# Designing a minibinder for a Photobacterium lectin-domain protein

The target is a ricin B lectin domain-containing protein from Photobacterium; the sequence shown may be just one domain of it. The site combines β-strands with neighbouring loops, and the binder is a 65-residue miniprotein with two helices joined by a loop.

Target sequence: MIKNIILVSCVMMSANAMAGLSEYASNLDKTTFKFKVGKENKPGKFNCVTIAGGSELGNPYFNGQDVVAHKCSEEEKDTQFYSYINGEIKAVINTFPSTYVSHDYCIDVDNGIDVPGNKVQLFECNGSKAQKFTPYTTNKDQVVFKTNAKNCLSISENGAEVRACDLEDNTQLFDAVNPKKMIRVDFYDGAGFNMLGRVEDKGLRTFYSPKKMMLGQDRTVYMPGTSKTVKISGIGLYAGASTYSKWVDTKPGEHFRLQSWGTLFNPQYEVSKIL

Starting binder sequence: GERERILRIARRMIRILRRQIAIYEEWLRGATPDDGPEFREDLENGLAATRAALAAWEAVERALS

A model of the two together, with the target as the first chain:
Amino acid sequence: MIKNIILVSCVMMSANAMAGLSEYASNLDKTTFKFKVGKENKPGKFNCVTIAGGSELGNPYFNGQDVVAHKCSEEEKDTQFYSYINGEIKAVINTFPSTYVSHDYCIDVDNGIDVPGNKVQLFECNGSKAQKFTPYTTNKDQVVFKTNAKNCLSISENGAEVRACDLEDNTQLFDAVNPKKMIRVDFYDGAGFNMLGRVEDKGLRTFYSPKKMMLGQDRTVYMPGTSKTVKISGIGLYAGASTYSKWVDTKPGEHFRLQSWGTLFNPQYEVSKIL
Amino acid sequence: GERERILRIARRMIRILRRQIAIYEEWLRGATPDDGPEFREDLENGLAATRAALAAWEAVERALS
Repeated sequence: MIKNIILVSCVMMSANAMAGLSEYASNLDKTTFKFKVGKENKPGKFNCVTIAGGSELGNPYFNGQDVVAHKCSEEEKDTQFYSYINGEIKAVINTFPSTYVSHDYCIDVDNGIDVPGNKVQLFECNGSKAQKFTPYTTNKDQVVFKTNAKNCLSISENGAEVRACDLEDNTQLFDAVNPKKMIRVDFYDGAGFNMLGRVEDKGLRTFYSPKKMMLGQDRTVYMPGTSKTVKISGIGLYAGASTYSKWVDTKPGEHFRLQSWGTLFNPQYEVSKIL
Repeated sequence: GERERILRIARRMIRILRRQIAIYEEWLRGATPDDGPEFREDLENGLAATRAALAAWEAVERALS
């Protein structure tokens, strides 16, 4: 147990019970990390935030699926990597080669009932307040995720729930291990082809498609920072606009742009690395 | 001459359109009911328009062959 007064306050000089958290953890924005919870019971062992009941074979992720603390593993039963972006904690989806999943799945307060004791679950990302979490650091470099109603995310071996914030509760203390900046892919319809875009992650067998683009419009897709190779594709929706695809090797934080120009039956496409 | 130049153009258009159709078909095979109707509708409309254009250029090729 960390000291009562000091741990309730993030203020290093004077204790205030409500100041147990120091700063918004801005270093997590647009990163992908291995998501750990709880106090180390043995050196080098952590409990990982895990989507329970995932299948080894063809099982889709579903609304209401349990999220638990489980032994950390690299093997394919449960996903243990998450991206933090736009206030959401998004699961890194792992599917089989013949199946693509177009849904993002987020950590979610069940039915939006943001009160201590209510269930937290996996649910399709929908931008609601039930899926918004704000990360704060502690004075020991741990992360606490506050809900929209200023309660705290708690995840244990028995499940995930909303709890009143308590820095002595190890189930509310997280470690975002080795956060890697997400990969940015921009799409730009310079030609006016009414372009659709797609980014596929070879290792995850998932894809992300932005909204359709018309002349002069752009869209952005963020891929997990753990992605190693992605296929960036564009398809124009007018006859003669043609298509373009390119596999690129990626590193955390890289920024790519697919743009179109030219005319129907003489279209041009280019993928370039911006950063 | 002129006839052969137009044939060359028509054959280029046909190659471009056939490739575009093949990719529409690939994207539609990968799309699921959960992608939503707007995404699939856009692809289907684009595919239909591209098929119509292909038929027109194939008719040009036949007429000049």

All structures here are computed, and effects on binding are estimated from those models rather than measured.

At the start, binder helix 1 runs from target Phe265 past Ile235 to Arg198. The binder's loop meets target Ser102 and His103, and helix 2 lies against target Leu196, Ser209, Lys212 and Leu237. Each candidate carries mutations in the binder and is compared with the parent sequence, the best design up to that point.

## The connecting loop and the helix faces

Problem 1. Binder Gly30, at the end of helix 1, grazes target Tyr100 and Phe207, while loop residue Asp34 rests on target His103. What does Gly30Asp + Asp34Arg do?

Solution. The pair is predicted to improve binding, and this candidate becomes the parent sequence. Asp30 forms a salt bridge with target Arg198 and lies against Phe207. Arg34 forms one with target Asp104 and touches Ser102, His103 and Tyr208. Complementary charges probably help, though neither mutation can be credited alone.

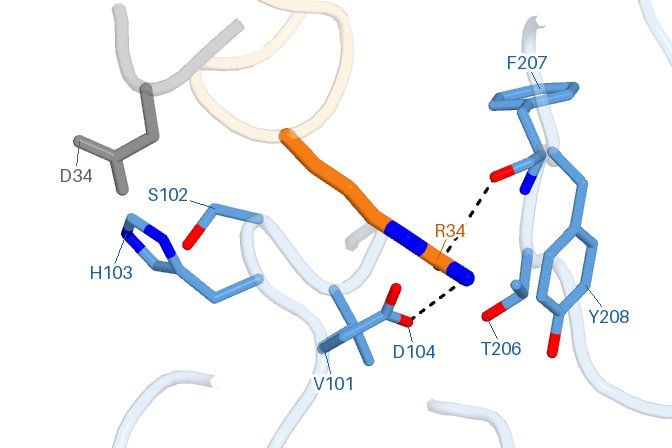
Asp34Arg near target Ser102, His103, Asp104 and Tyr208, with the old binder laid onto the new pose, the old side chain gray, the new one orange and target residues blue. Only one of the repeated predictions is pictured each time, with dashes for its possible hydrogen bonds; only those that persist from model to model count as bonds in the text.

Problem 2. Binder Ile23 contacts target Ile235 and Thr243 from helix 1, and binder Leu43 contacts target Leu196 from helix 2. How does Ile23Tyr + Leu43Tyr fare?

Solution. It is predicted to be very harmful. No reliable bound arrangement emerges, so the new contacts are unknown. The rings may be too bulky for spaces that suit aliphatic side chains, and either mutation could be responsible.

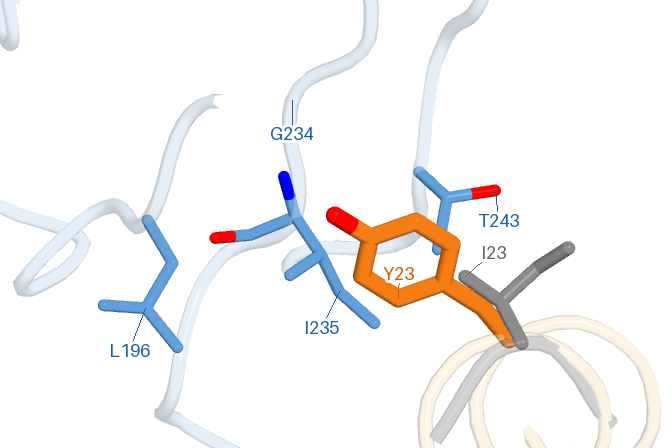
Ile23Tyr laid onto the parent's pose, beside target Leu196, Ile235 and Thr243.

Problem 3. Binder Gly46, in helix 2, only brushes target Leu237. What follows from Gly46Tyr?

Solution. Binding is predicted to diminish sharply, and the binder cannot be placed with confidence. Glycine's lack of a side chain may let the helix approach target Leu237 more closely than tyrosine allows.

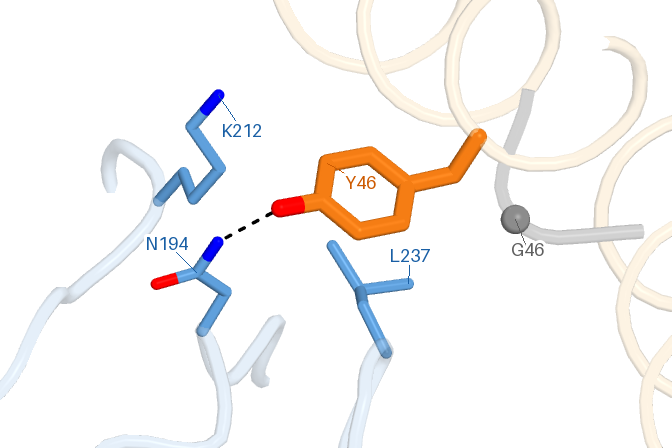
Gly46Tyr with target Asn194, Lys212 and Leu237.

Problem 4. Binder Arg19, in helix 1, makes marginal contact with target Ser242 and Thr243. What is the effect of Arg19His?

Solution. The mutation is predicted to be harmless but brings no clear gain, so Arg19 stays. His19 hydrogen-bonds to target Thr243, a bond that may merely replace one with water.

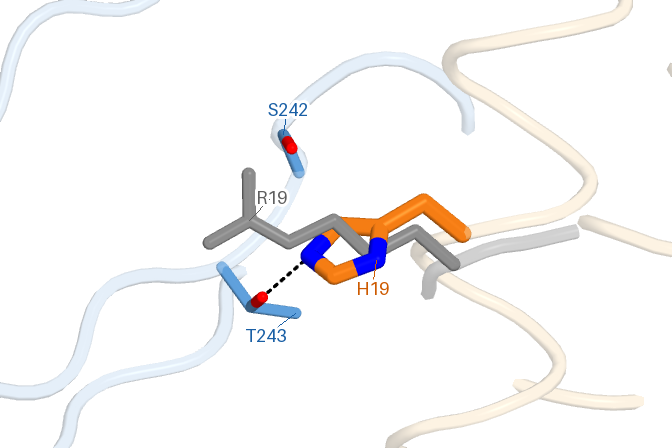
Arg19His beside target Ser242 and Thr243.

## Over the target's strands

Problem 5. Binder Trp27, in helix 1, lies across target Leu196, Gly197, Arg198, Ser233, Gly234 and Ile235. What happens with Trp27Gln?

Solution. This candidate is predicted to impair binding severely and gives no trustworthy complex. The target's glycines probably leave a shallow hollow that a broad, flat indole covers far better than a flexible, polar glutamine.

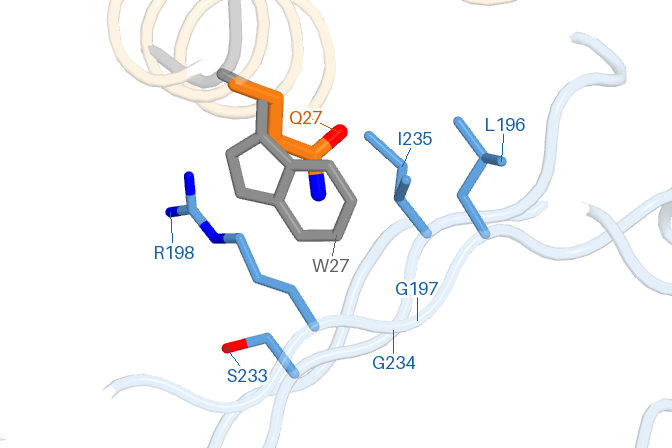
Trp27Gln laid onto the parent's pose, over target Leu196 to Arg198 and Ser233 to Ile235.

Problem 6. Binder Glu26, in helix 1, has no persistent target contact, while Phe39 in helix 2 sits against target Leu196 and Ser209. How does Glu26Asp + Phe39Tyr compare with the parent sequence?

Solution. Together they are predicted to be highly harmful, leaving the binder's position uncertain. Aspartate favors helices less than glutamate does, and the added hydroxyl might crowd the interface. This candidate cannot separate those explanations.

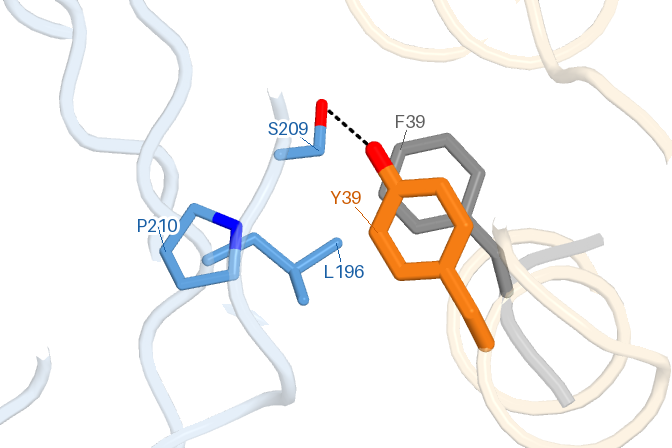
Phe39Tyr with target Leu196, Ser209 and Pro210.

Problem 7. The ring of binder Trp27 covers the target strands around Gly197 and Gly234. What does Trp27Ala do?

Solution. Alanine is predicted to diminish binding greatly, and no dependable complex results. Since alanine suits helices well, the likelier cause is loss of the ring's packing surface, which also fits the glutamine result.

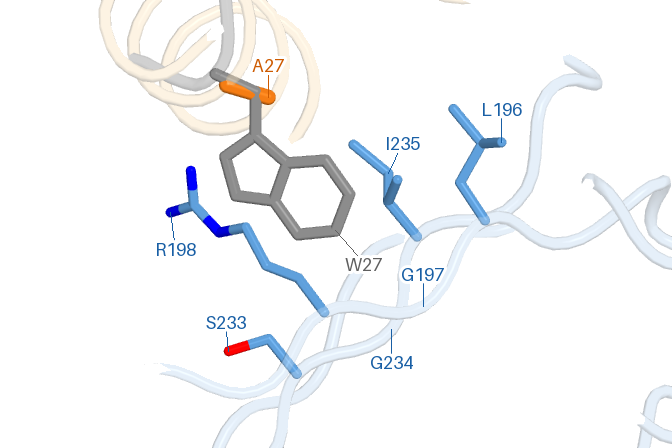
Trp27Ala laid onto the parent's pose, near target Gly197, Arg198, Gly234 and Ile235.

## Around target Phe265 and Leu237

Problem 8. Binder Met13, in helix 1, leans on target Phe265. What is the outcome of Met13Trp?

Solution. The mutation is predicted to impair binding. Trp13 meets target Gly240 instead. Binder Ile16 and Leu17 also lose contact with target Phe265, and binder Arg12 loses its hydrogen bond to that residue's backbone. The rigid ring seems to disrupt a cluster into which flexible methionine fits.

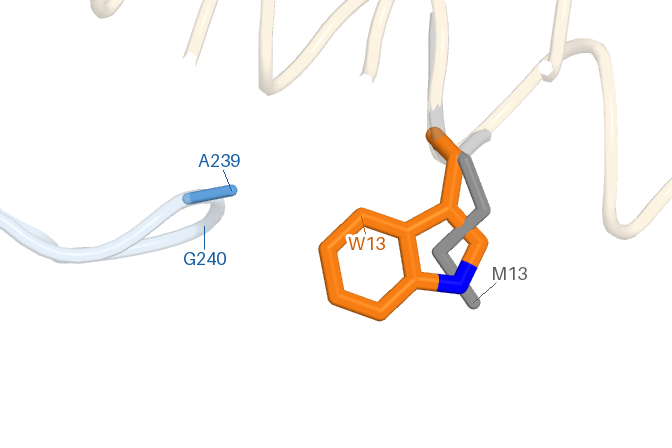
Met13Trp near target Ala239 and Gly240, with the old binder laid onto the new pose.

Problem 9. Binder Met13 touches target Phe265, while Asp42 in helix 2 contacts target Leu237 and forms a salt bridge with Lys212. What comes of Met13Asp + Asp42Met?

Solution. The combination is predicted to be very harmful, with no credible placement of the binder. It puts a charge into a hydrophobic cluster and removes the partner of target Lys212. Either change, or both, could account for the loss.

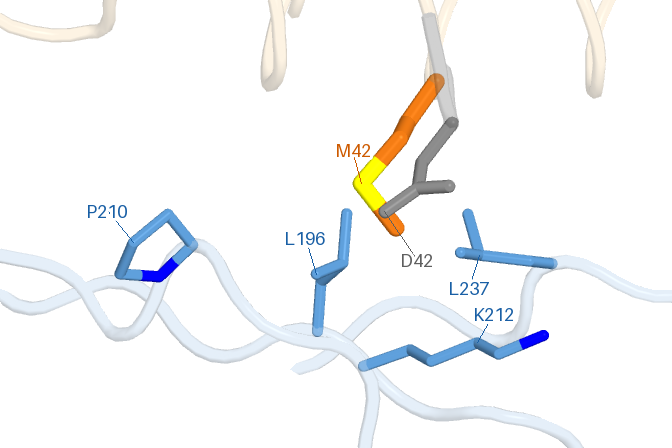
Asp42Met with target Leu196, Pro210, Lys212 and Leu237.

Problem 10. Binder Tyr24, in helix 1, lies against target Ile235 and Leu237 and hydrogen-bonds to the backbone of Gly236. How does Tyr24Phe fare?

Solution. It is predicted to boost binding and is carried into the parent sequence. Phe24 keeps the contacts with target Ile235 and Leu237 but gives up the hydrogen bond. The contacts alone do not explain the gain; perhaps stripping water from the hydroxyl costs more than its bond repays.

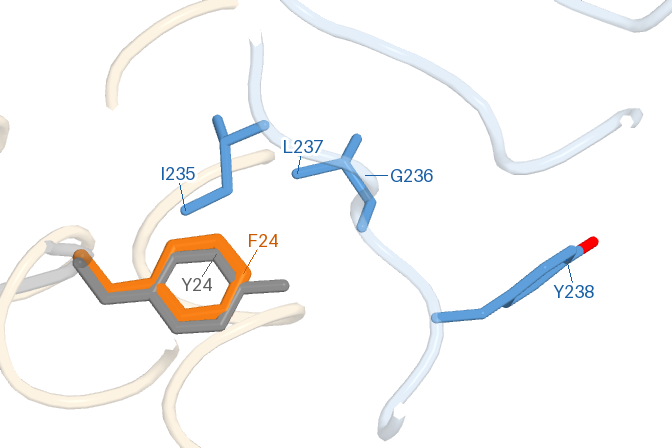
Tyr24Phe beside target Ile235, Gly236, Leu237 and Tyr238.

## The strand surface and its surroundings

Problem 11. Binder Thr32, in the loop, touches target Ser102. What does Thr32Arg change?

Solution. The effect is predicted to be neutral, and Thr32 is retained. Arg32 still touches target Ser102 and also reaches Phe207, but restraining a long side chain may offset the extra contact.

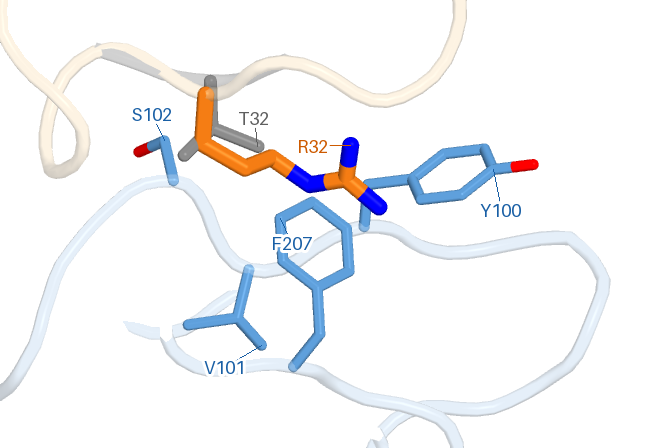
Thr32Arg with target Tyr100, Val101, Ser102 and Phe207.

Problem 12. Binder Arg19 skims target Ser242 and Thr243. What happens with Arg19Gln?

Solution. Glutamine is predicted to be harmless, without an advantage, and is not adopted. It makes no lasting target contact. Taken with the histidine result, this suggests that position 19 contributes little.

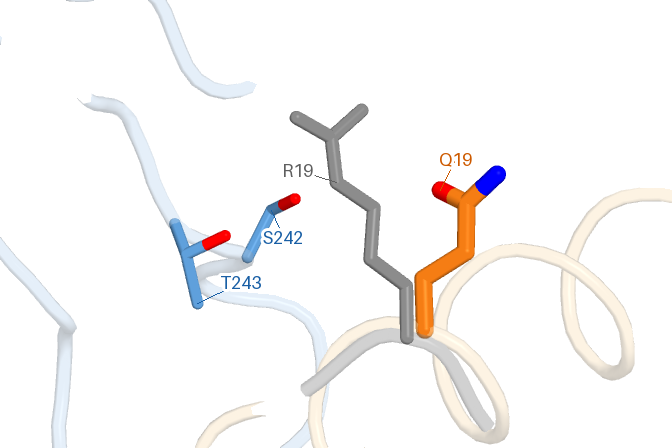
Arg19Gln beside target Ser242 and Thr243.

Problem 13. Binder Ala31, in the loop, has no regular target partner, and binder Phe39 contacts target Leu196 and Ser209. What is the effect of Ala31Thr + Phe39Tyr?

Solution. The pair is predicted to leave binding about the same, so the parent sequence stands. Thr31 finds no partner either. Tyr39 keeps the ring's contacts and adds a hydrogen bond to target Ser209, while binder Ile16 gains contact with target Ser242. This tolerance casts suspicion on Glu26Asp in the earlier pairing, although the candidates also differ at binder positions 24 and 31.

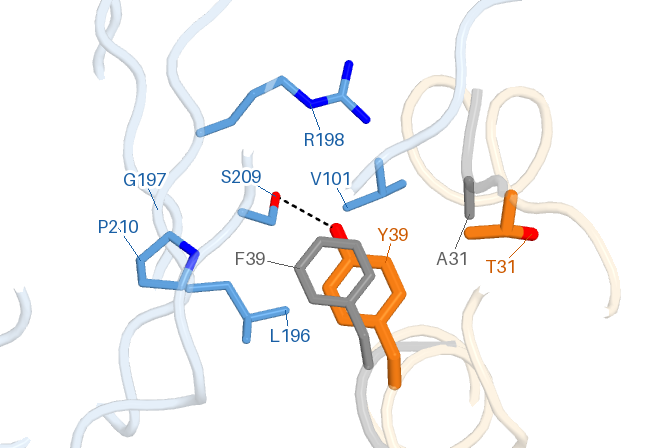
Ala31Thr + Phe39Tyr with target Val101, Leu196, Arg198 and Ser209.

Problem 14. Neither binder Glu2 in helix 1 nor Ala55 in helix 2 consistently touches the target. What does Glu2Arg + Ala55Arg do?

Solution. This candidate is predicted to be neutral and is not carried forward. Neither arginine engages the target, so the added positive charge is probably too remote to matter.

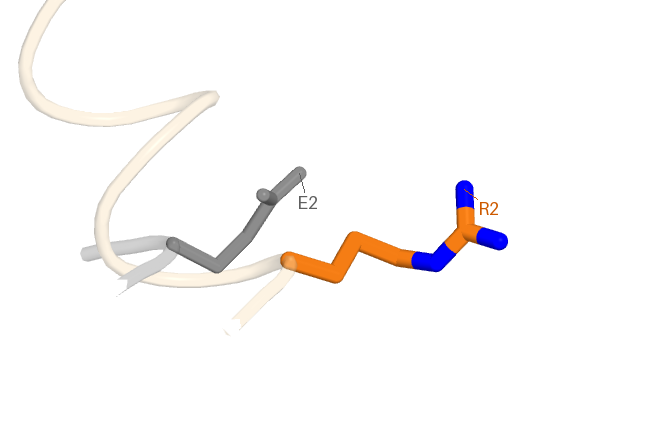
Glu2Arg, with no target residue near enough to draw.

Problem 15. Binder Trp27 spans the target strands bearing Leu196 and Ile235, while Asn45 in helix 2 has no stable target contact. How does Trp27His + Asn45Asp fare?

Solution. These mutations are predicted to impair binding greatly, and the modelled complex is unreliable. Given the other substitutions at position 27, the smaller, more polar histidine ring is the likely cause, but a contribution from Asp45 cannot be excluded.

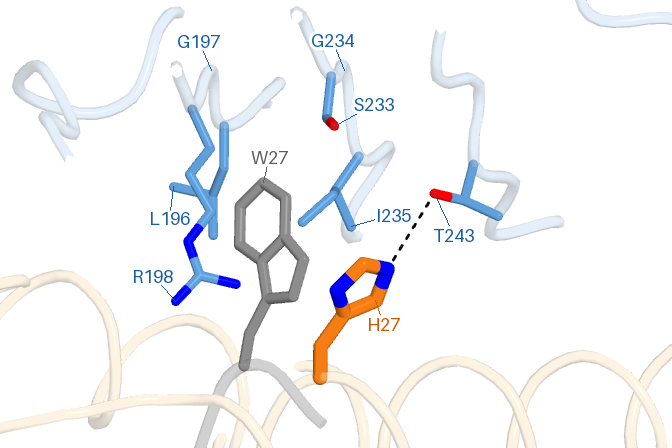
Trp27His with target Leu196 to Arg198, Ser233 to Ile235 and Thr243.

Problem 16. Binder Pro37, near the beginning of helix 2, makes no sustained target contact. What follows from Pro37Lys?

Solution. The swap is predicted to be harmless but no improvement, so Pro37 remains. Lys37 does not engage the target either, and the first helical turn apparently accepts both residues.

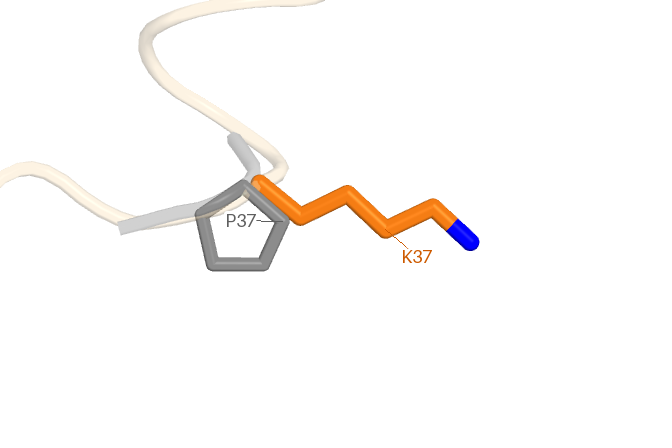
Pro37Lys, with no target residue within drawing range.

## The whole interface

The best design of the series carries Tyr24Phe + Gly30Asp + Asp34Arg. It is predicted to bind far better than the start, and its interface is modelled with confidence.

Final binder sequence: GERERILRIARRMIRILRRQIAIFEEWLRDATPRDGPEFREDLENGLAATRAALAAWEAVERALS

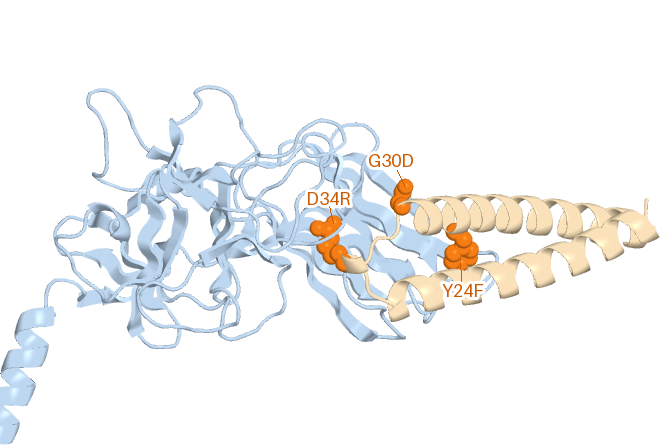
The final complex, with the target pale blue, the binder pale orange and the side chains that differ from the start as orange spheres.

The predictions favor a closely fitted hydrophobic face over the target's strands. Binder Trp27, across target Gly197 and Gly234, has the strongest support, and Phe24 is preferred to tyrosine beside target Ile235 and Leu237. Aliphatic Ile23 and Leu43 and an aromatic ring at position 39 complete that face of the binder. Further along helix 1, binder Met13, Ile16 and Leu17 gather around target Phe265.

Polar contacts accompany this packing. Binder Gln20, never varied here, hydrogen-bonds to the backbone of target Gly236, Tyr238, Gly240 and Ser242. The favored design pairs binder Asp30 with target Arg198, binder Asp42 with target Lys212, and binder Arg34 with target Asp104, though none of these salt bridges is tested alone. In the final model, Arg34 also hydrogen-bonds to target Thr206.

Binder positions 2, 19, 31, 32, 37 and 55 tolerate the substitutions tried, and an extra hydrogen bond does not by itself bring a predicted gain. The predictions argue against shrinking Trp27, placing a large ring at position 13 or 46, or putting tyrosine at both 23 and 43. They also disfavor Met13Asp + Asp42Met and give reason for caution with Glu26Asp. Overall, they favor nonpolar side chains sized to the available space, bordered by charges that complement the target's.